# Reading a nanobody interface on a VOC domain protein

An aspartate, set in a loop between a pair of glycines and a proline, is the landmark of this site. Nearby lie strands rich in aromatic side chains. The target is a VOC domain-containing protein from Actinomycetota, and the binder is a nanobody. Every structure and outcome here reflects a computed view of the interface, not a laboratory measurement.

Target sequence: MAGEPSFFEIGVADPERGRAFYGALFGWTFEPGTTEGGGFALNTGGVPGGIHGGDPGATPYLFFRVDDLDAAAAQVRDLGGTVDEPADESGDSDESAARFGRFRLCRDDQGSPFGLHEPPRSG

Starting nanobody: EVQLVESGGGLVQPGRSLTLSCAASGFAFSESLMGWYRQAPGKQRELVAAIEGGGTLYADSVKGRFTISRDNAKNSIYLQMNSLRPEDTALYYCARNQYDPGGLLVDRWGQGTQVTVSS

Modelled complex:
């Protein structure tokens, strides 16, 4: 009951320019993010996403659904991967967690990046 | 605990060069979106350069003069600053940029290192 793509994130230099580009291209709708940074939540009609600024434009991030983020993160480490820990103990903000769920960036045992996503309970 | 320690600031004459260093610990360094920011007296903190994987981004005011780089073996990022101008005078901060869906940048800041460009 896990492992399907459930979220994606686009990193760009300027999120307003990103909103204009992807809105024109795909007709996505955009809402302000729940935290500082000037980015947007994306409504695609399917898998939800985000767009953030201050990023050189690296590969889009894919996040895969898990039922228990902490358990999944421990298993990533047990399998030889790595998990990016938040700067504080809290990780995601309470508002972001309620709206989007909880997230961790990871690398597999060969260094390839991927994300874990524990969706919000009401979602 | 995420820790970031900047070094390499100083007083230099216009036109000279300086290299800033930032030693990082407590996170998966090689994939993190990291950057250099600066704050001049009376101004807001601004992004100078960012690095993620192999990609780099620069503020327009420093393009062609500054170079950000990463050394994963030393868990460090660097800012090579060439052709320094008095307007580059600022407190320079190393930051880990963290994001949340919808554009959160949750910075972890270093203590800063002062760069003063003066004749």
């Amino acid at each position: 009951m896990a492992g399907e793509p459930s979220f994606f994130e686009i990193g760009v230099a300027d999120p307003e320019r990103g909103r204009a580009f992807y809105g024109a291209l795909f007709g996505w709708t955009f809402e302000p993010g729940t935290t500082e940074g000037g980015g947007f939540a994306l409504n695609t009609g399917g898998v939800p996403g985000g767009i953030h600024g201050g990023d050189p434009g690296a590969t889009p991030y894919l996040f895969f659904r898990v039922d228990d983020l902490d358990a999944a993160a421990a298993q990533v480490r047990d399998l030889g991967g790595t998990v990016d820990e938040p700067a504080d103990e809290s990780g995601d903000s309470d508002e972001s967690a309620a709206r989007f769920g909880r997230f961790r960036l990871c690398r597999d045992d060969q260094g390839s990046p991927f994300g874990l996503h524990e969706p919000p309970r009401s979602g | 605990e995420v820790q970031l320690v900047e070094s390499g600031g100083g007083l230099v004459q216009p036109g000279r060069s300086l290299t800033l260093s930032c030693a990082a610990s407590g996170f998966a360094f090689s994939e993190s979106l990291m950057g250099w920011y600066r704050q001049a007296p009376g101004k807001q903190r601004e992004l100078v350069a960012a690095i993620e994987g192999g990609g780099t981004l620069y503020a327009d005011s420093v393009k062609g003069r500054f170079t950000i780089s990463r050394d994963n073996a030393k868990n460090s990022i660097y800012l090579q600053m060439n052709s320094l101008r008095p307007e580059d005078t600022a407190l320079y901060y190393c930051a880990r940029n963290q994001y949340d869906p919808g554009g959160l940048l949750v910075d972890r800041w270093g203590q800063g290192t002062q760069v003063t460009v003066s004749s």

Numbering is sequential along each chain and follows no antibody scheme. Swaps are always in the binder, and each trial starts from the best design so far, the current lead.

## CDR2 and the Asp55 loop

Trial 1 makes Thr56→Asn + Arg96→Asn + Gly102→Asn. In CDR2, Thr56 grazes target Pro56. In CDR3, Arg96 hydrogen-bonds to the backbone of target Glu85, and Gly102 pairs its backbone with that of target Phe40. The prediction flags a possible affinity loss. No reliable pose emerges, so the contacts cannot show which swap is responsible.

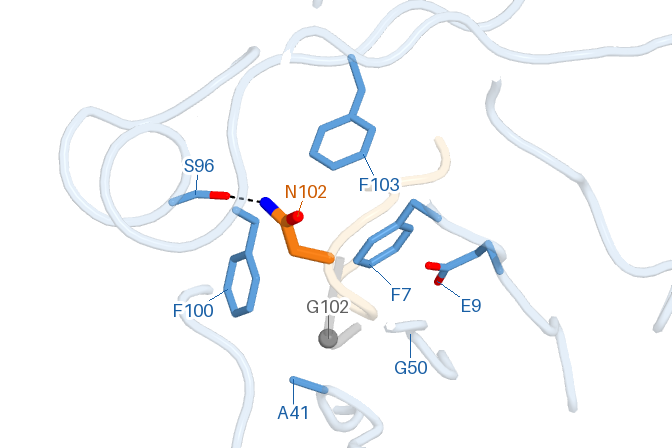
Gly102→Asn is shown with the old residue gray, the new one orange, and target residues including Phe7, Glu9 and Phe100 blue. Throughout, dashed lines are the polar contacts of just the one model drawn; the text goes by what most predictions agree on, which may be fewer bonds.

Trial 2 makes Leu57→Lys in CDR2, where leucine rests against target Ala13, Gly54, Asp55 and Pro56. Set against the current lead, the variant's predicted affinity comes out behind. It cannot be placed with confidence. A plausible inference is that this patch suits a branched hydrocarbon better than a flexible, charged chain, despite the nearby aspartate.

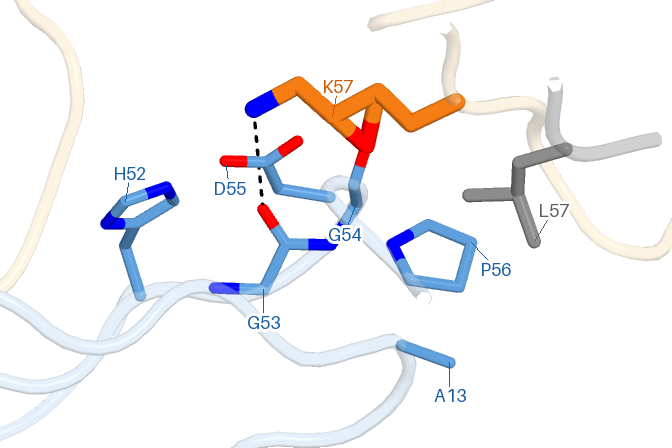
Leu57→Lys is shown with target Ala13, Gly54, Asp55 and Pro56.

Trial 3 makes Leu33→Trp in CDR1, where leucine touches target Asp55. With tryptophan, the binder is expected to bind about as tightly. The larger side chain covers target His52, Gly54 and Asp55 and hydrogen-bonds to the Gly54 backbone. Elsewhere, binder Arg108 loses its salt bridge to target Asp88, so gains and losses may cancel. The starting design remains the current lead.

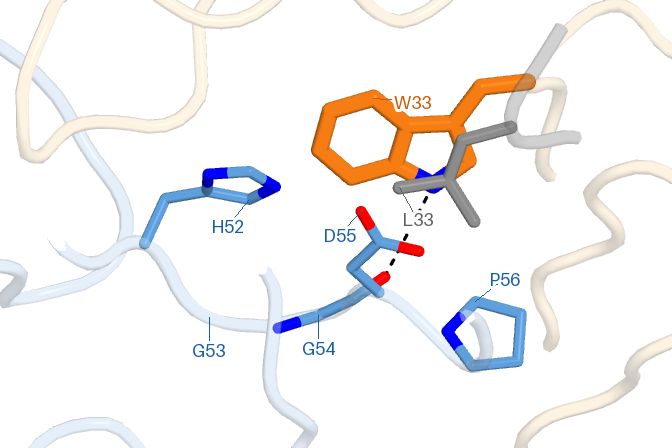
Leu33→Trp is shown with target His52, Gly54 and Asp55.

## CDR3, its neighbours and the target's strands

Trial 4 makes Leu104→Thr in CDR3, where leucine only brushes target Thr35. The predicted binding outlook is likely neutral. Threonine hydrogen-bonds to that residue, and the CDR1 backbone gains bonds to target Asp84 and Arg107. Such bonds may do little more than replace bonds to water. The swap is not kept.

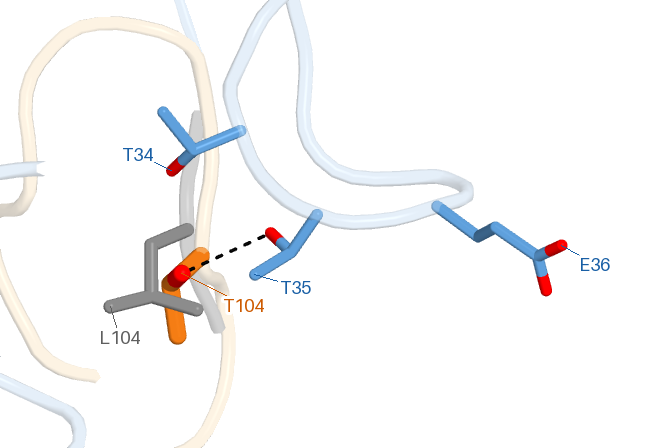
Leu104→Thr is shown with target Thr34, Thr35 and Glu36.

Trial 5 makes Ser30→Thr + Glu31→Leu + Tyr99→Phe. In CDR1, Ser30 grazes target Arg107 and Glu31 forms a salt bridge with it. In CDR3, Tyr99 lies against target His52, Tyr61 and Leu105. The binder's modelled grip is tightened, and all three swaps enter the current lead.

The Thr30 backbone now bonds to target Arg107, Leu31 meets target Asp84, Cys106 and Arg107, and Phe99 shifts to target Phe7, Glu9, Phe63 and Phe103. Salt bridges to target Arg107 and Asp88 disappear. Nonpolar packing may outweigh them, though no single swap can take the credit.

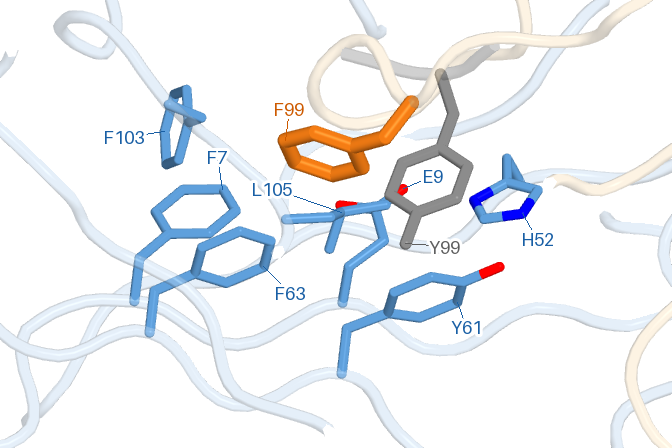
Tyr99→Phe is shown with target Phe7, His52, Tyr61, Phe63 and Phe103.

Trial 6 makes Arg96→Trp + Phe99→Val. Arg96 at this stage pairs with target Asp84 and bonds to the Glu85 backbone, while Phe99 sits among the target's phenylalanines. Predicted affinity is roughly maintained. Trp96 leans on target Asp84, and Val99 touches target Glu9, His52, Tyr61 and Leu105. Position 99 apparently can manage without an aromatic ring. Neither swap is kept.

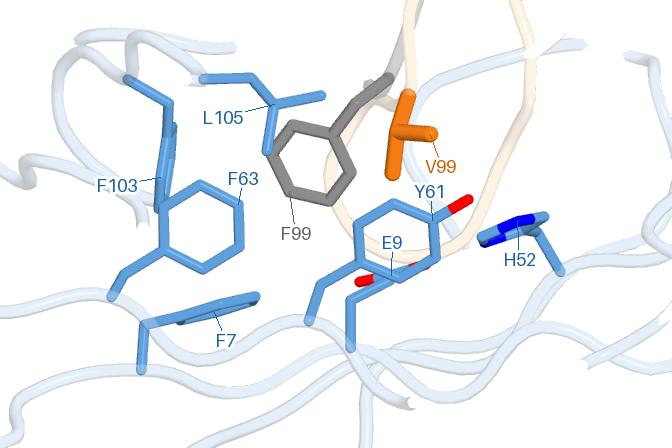
Phe99→Val is shown with target Glu9, His52, Tyr61, Phe63 and Leu105.

Trial 7 makes Glu52→Arg + Phe99→Pro. Glu52, in CDR2, hydrogen-bonds to target Tyr61 but holds its negative charge close to target Asp55. Phe99 contacts target Phe7, Glu9, Phe63 and Phe103. The prediction flags a possible affinity gain, and both swaps are carried forward.

Arg52 forms a salt bridge with target Asp55, lies along Pro56 and Ala58, and bonds to Tyr61 and the Thr59 backbone. Binder Pro99 rests on target Glu9, Tyr61 and Leu105. Turning repulsion into attraction is a likely contributor, but the proline's share cannot be separated.

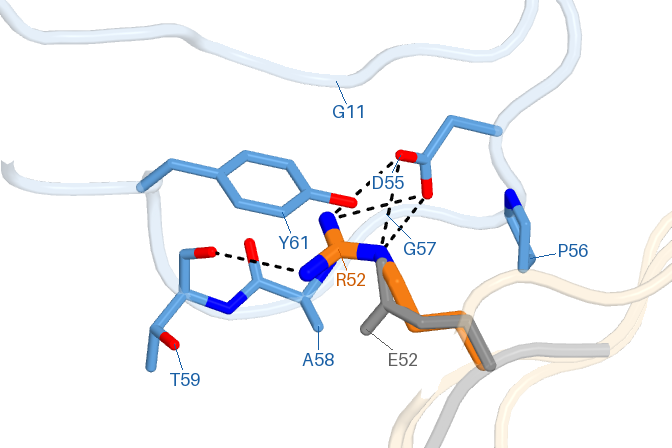
Glu52→Arg is shown with target Asp55, Pro56, Ala58, Thr59 and Tyr61.

## The Arg107 edge and the Asp92 loop

Trial 8 makes Leu31→Tyr in CDR1, where leucine now sits against target Pro113. The variant's computed affinity comes out behind that of the current lead. Tyr31 lies on target Arg107 instead, and hydrogen bonds vanish between binder Thr30 and that arginine and between binder Asp100 and target Ser96. The ring may be too bulky to let CDR1 sit as before.

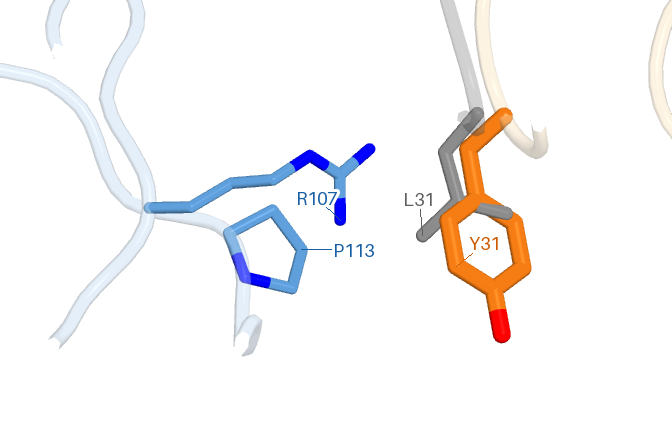
Leu31→Tyr is shown with target Arg107 and Pro113.

Trial 9 makes Asp100→Lys in CDR3, where aspartate hydrogen-bonds to target Thr34 and Ser96. With lysine, the binder is expected to bind more tightly, and the swap joins the current lead. Lys100 trades those partners for a salt bridge with target Asp92 and a bond to the backbone of target Ser90. This swap stands alone, so the gain is its own, probably because a long, positive side chain complements this acidic loop.

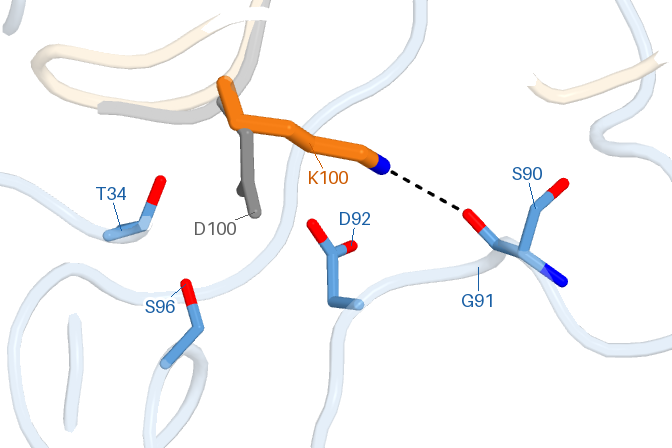
Asp100→Lys is shown with target Thr34, Ser90, Asp92 and Ser96.

## The CDR2 flank and the CDR3 tip

Trial 10 makes Phe27→Tyr + Leu57→Ile. Phe27, in CDR1, skims target Asp84, and Leu57 spans target Ala13 and Gly54 to Pro56. The predicted binding outlook is likely negative. Tyr27 finds no lasting partner, Ile57 misses target Ala13, and binder Gly102 loses its backbone bond to target Phe40. Side-chain shape may matter at position 57, although Tyr27 could also contribute.

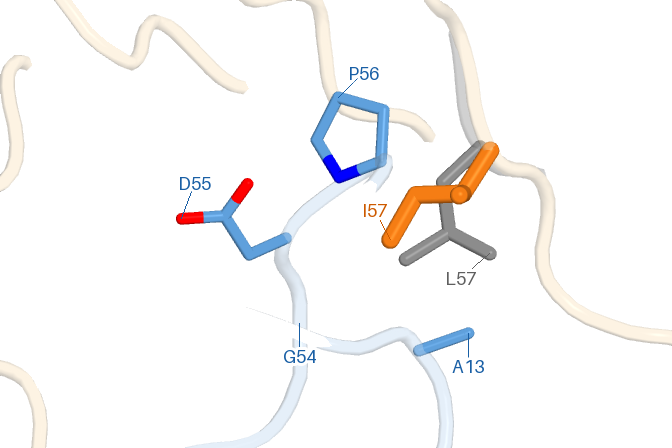
Leu57→Ile is shown with target Ala13, Gly54, Asp55 and Pro56.

Trial 11 makes Thr56→Met + Pro101→His + Leu105→Asn. Binder Thr56 and Leu105 lightly touch target Pro56 and Ser90, respectively. Pro101, at the CDR3 tip, nestles against target Phe7, Phe100 and Phe103 and bonds through its backbone to target Thr34. The binder's modelled grip is loosened.

His101 gains a bond to target Ser96 but gives up Phe7 and the Thr34 bonds. Binder Met56 stays marginal, and Asn105 has no stable contact. The tip is the likeliest source of the loss, since the other positions contribute little contact.

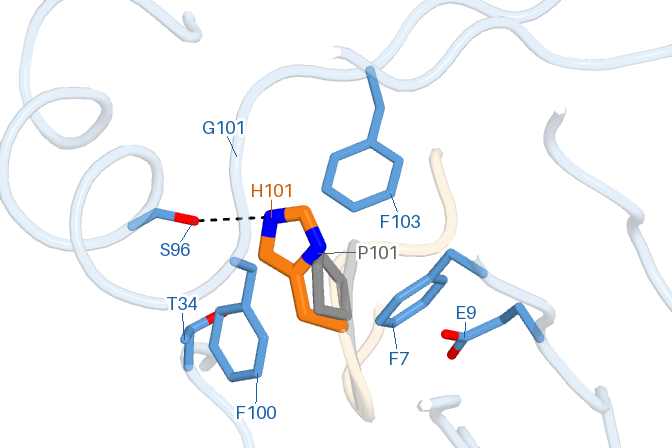
Pro101→His is shown with target Phe7, Thr34, Ser96, Phe100 and Phe103.

Trial 12 makes Ser32→Asp + Gly102→Glu + Leu104→Arg. Ser32, in CDR1, grazes target Arg107. The Gly102 backbone bonds to target Glu9 and Phe40, and Leu104 now covers target His52 and Gly54. Predicted affinity decreases sharply.

Asp32 brings its negative charge near target Asp84. Glu102 loses the glycine's bonds and lies against target Gly33, Thr34 and Phe100, while Arg104 turns to target Thr35. Binder Pro101 also lets go of target Thr34. Repulsion and a displaced tip probably add up.

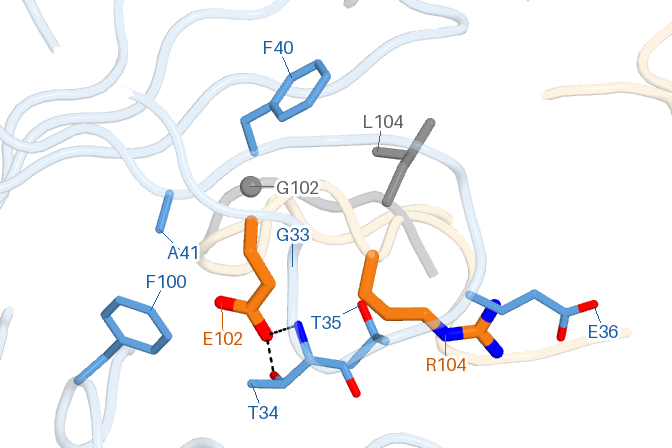
Gly102→Glu + Leu104→Arg is shown with target Gly33, Thr34, Thr35, Phe40 and Phe100.

Trial 13 makes Pro101→Lys + Leu105→Ile. Pro101 holds target Thr34 and the phenylalanine cluster, while binder Leu105 just reaches target Ser90. The prediction flags a possible large affinity loss. There is no dependable pose to inspect. As with histidine, replacing the rigid, nonpolar proline may spoil the tip's fit, and lysine adds a charge that is costly to bury.

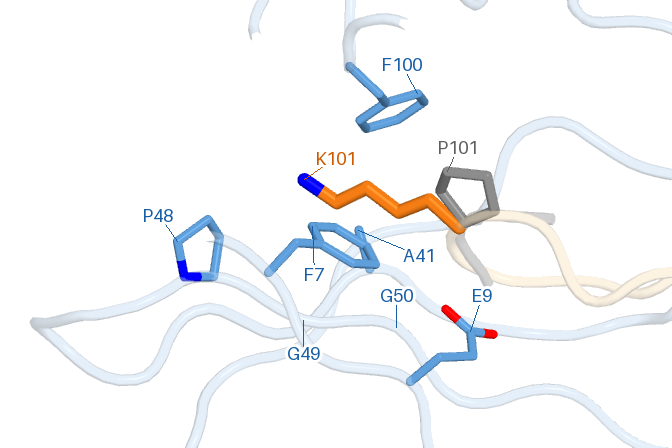
Pro101→Lys is shown with target Phe7, Glu9, Ala41 and Phe100.

## Across CDR2 and CDR3

Trial 14 makes Arg52→His + Leu57→His + Lys100→Phe. Arg52 and Lys100 pair with target Asp55 and Asp92, and Leu57 covers the patch by target Ala13. Predicted affinity comes out far behind that of the current lead. The binder's placement is uncertain, but removing both positive charges along with the leucine is a reasonable explanation.

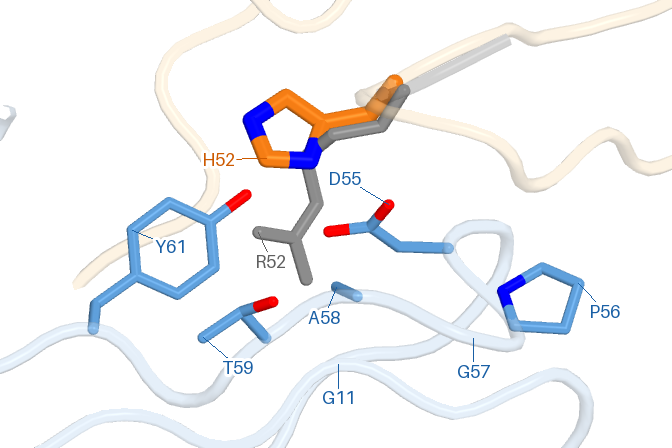
Arg52→His is shown with target Asp55, Pro56, Thr59 and Tyr61.

Trial 15 makes Pro99→Tyr + Gly102→Tyr + Asp107→Ser, all in CDR3. Pro99 touches target Tyr61 and Leu105, Gly102 bonds to target Glu9 and Phe40, and Asp107 rests on target Ala87 and Ser90. The binder is expected to bind much less tightly.

Both tyrosines make broad contact, while Ser107 only skims target Ala87. The backbone at binder position 102 pairs with target Gly39 in place of Phe40, and binder Pro101 loses target Phe7 and its backbone pairing with Thr34. The added bulk seems to push the tip out of register.

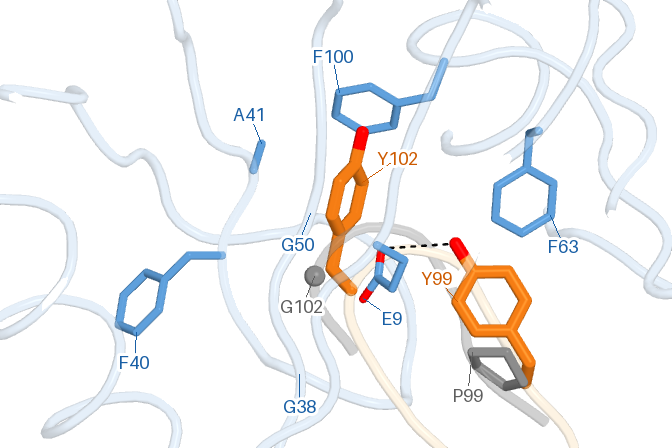
Gly102→Tyr + Pro99→Tyr is shown with target Glu9, Phe40, Ala41, Phe63 and Phe100.

Trial 16 makes Thr30→Ser + Arg52→Gly + Lys100→Val. The Thr30 backbone bonds to target Arg107, while Arg52 and Lys100 engage target Asp55 and Asp92. The predicted binding outlook is likely negative. Ser30 keeps the backbone bond, but Gly52 hardly reaches target Pro56, and Val100 settles on target Thr34. The missing salt bridges are the probable cause.

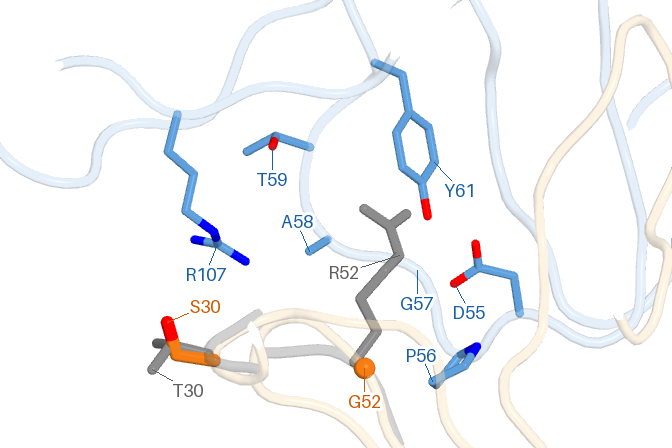
Arg52→Gly + Thr30→Ser is shown with target Asp55, Pro56, Tyr61 and Arg107.

## The whole interface

The best design is the one from trial 9, which differs from the start by Ser30→Thr + Glu31→Leu + Glu52→Arg + Tyr99→Pro + Asp100→Lys. It is predicted to be far better than the start, and its interface is modelled with moderate confidence.

Final nanobody: EVQLVESGGGLVQPGRSLTLSCAASGFAFTLSLMGWYRQAPGKQRELVAAIRGGGTLYADSVKGRFTISRDNAKNSIYLQMNSLRPEDTALYYCARNQPKPGGLLVDRWGQGTQVTVSS

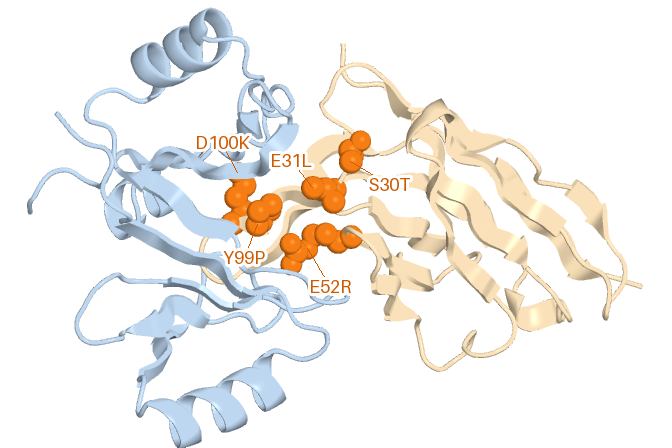
The final complex is shown with the target pale blue, the binder pale orange, and side chains that differ from the start as orange spheres.

The predictions favor long, positive side chains facing the target's acidic loops: binder Arg52 at target Asp55, and binder Lys100 at target Asp92. They also favor leucine at binder positions 31 and 57, against target Pro113 and Ala13. At the CDR3 tip, they favor Pro101 against the target's phenylalanines and Gly102 for close backbone pairing. Single swaps support the choices at 31, 57 and 100, while the others rest on combined swaps.

Binder positions 33, 99 and 104 appear more tolerant. The predictions argue against acidic residues beside the target's aspartates, tyrosine at 31, lysine at 57, and bulky or charged replacements at 101 and 102, where added contact does not appear to make up for a displaced backbone.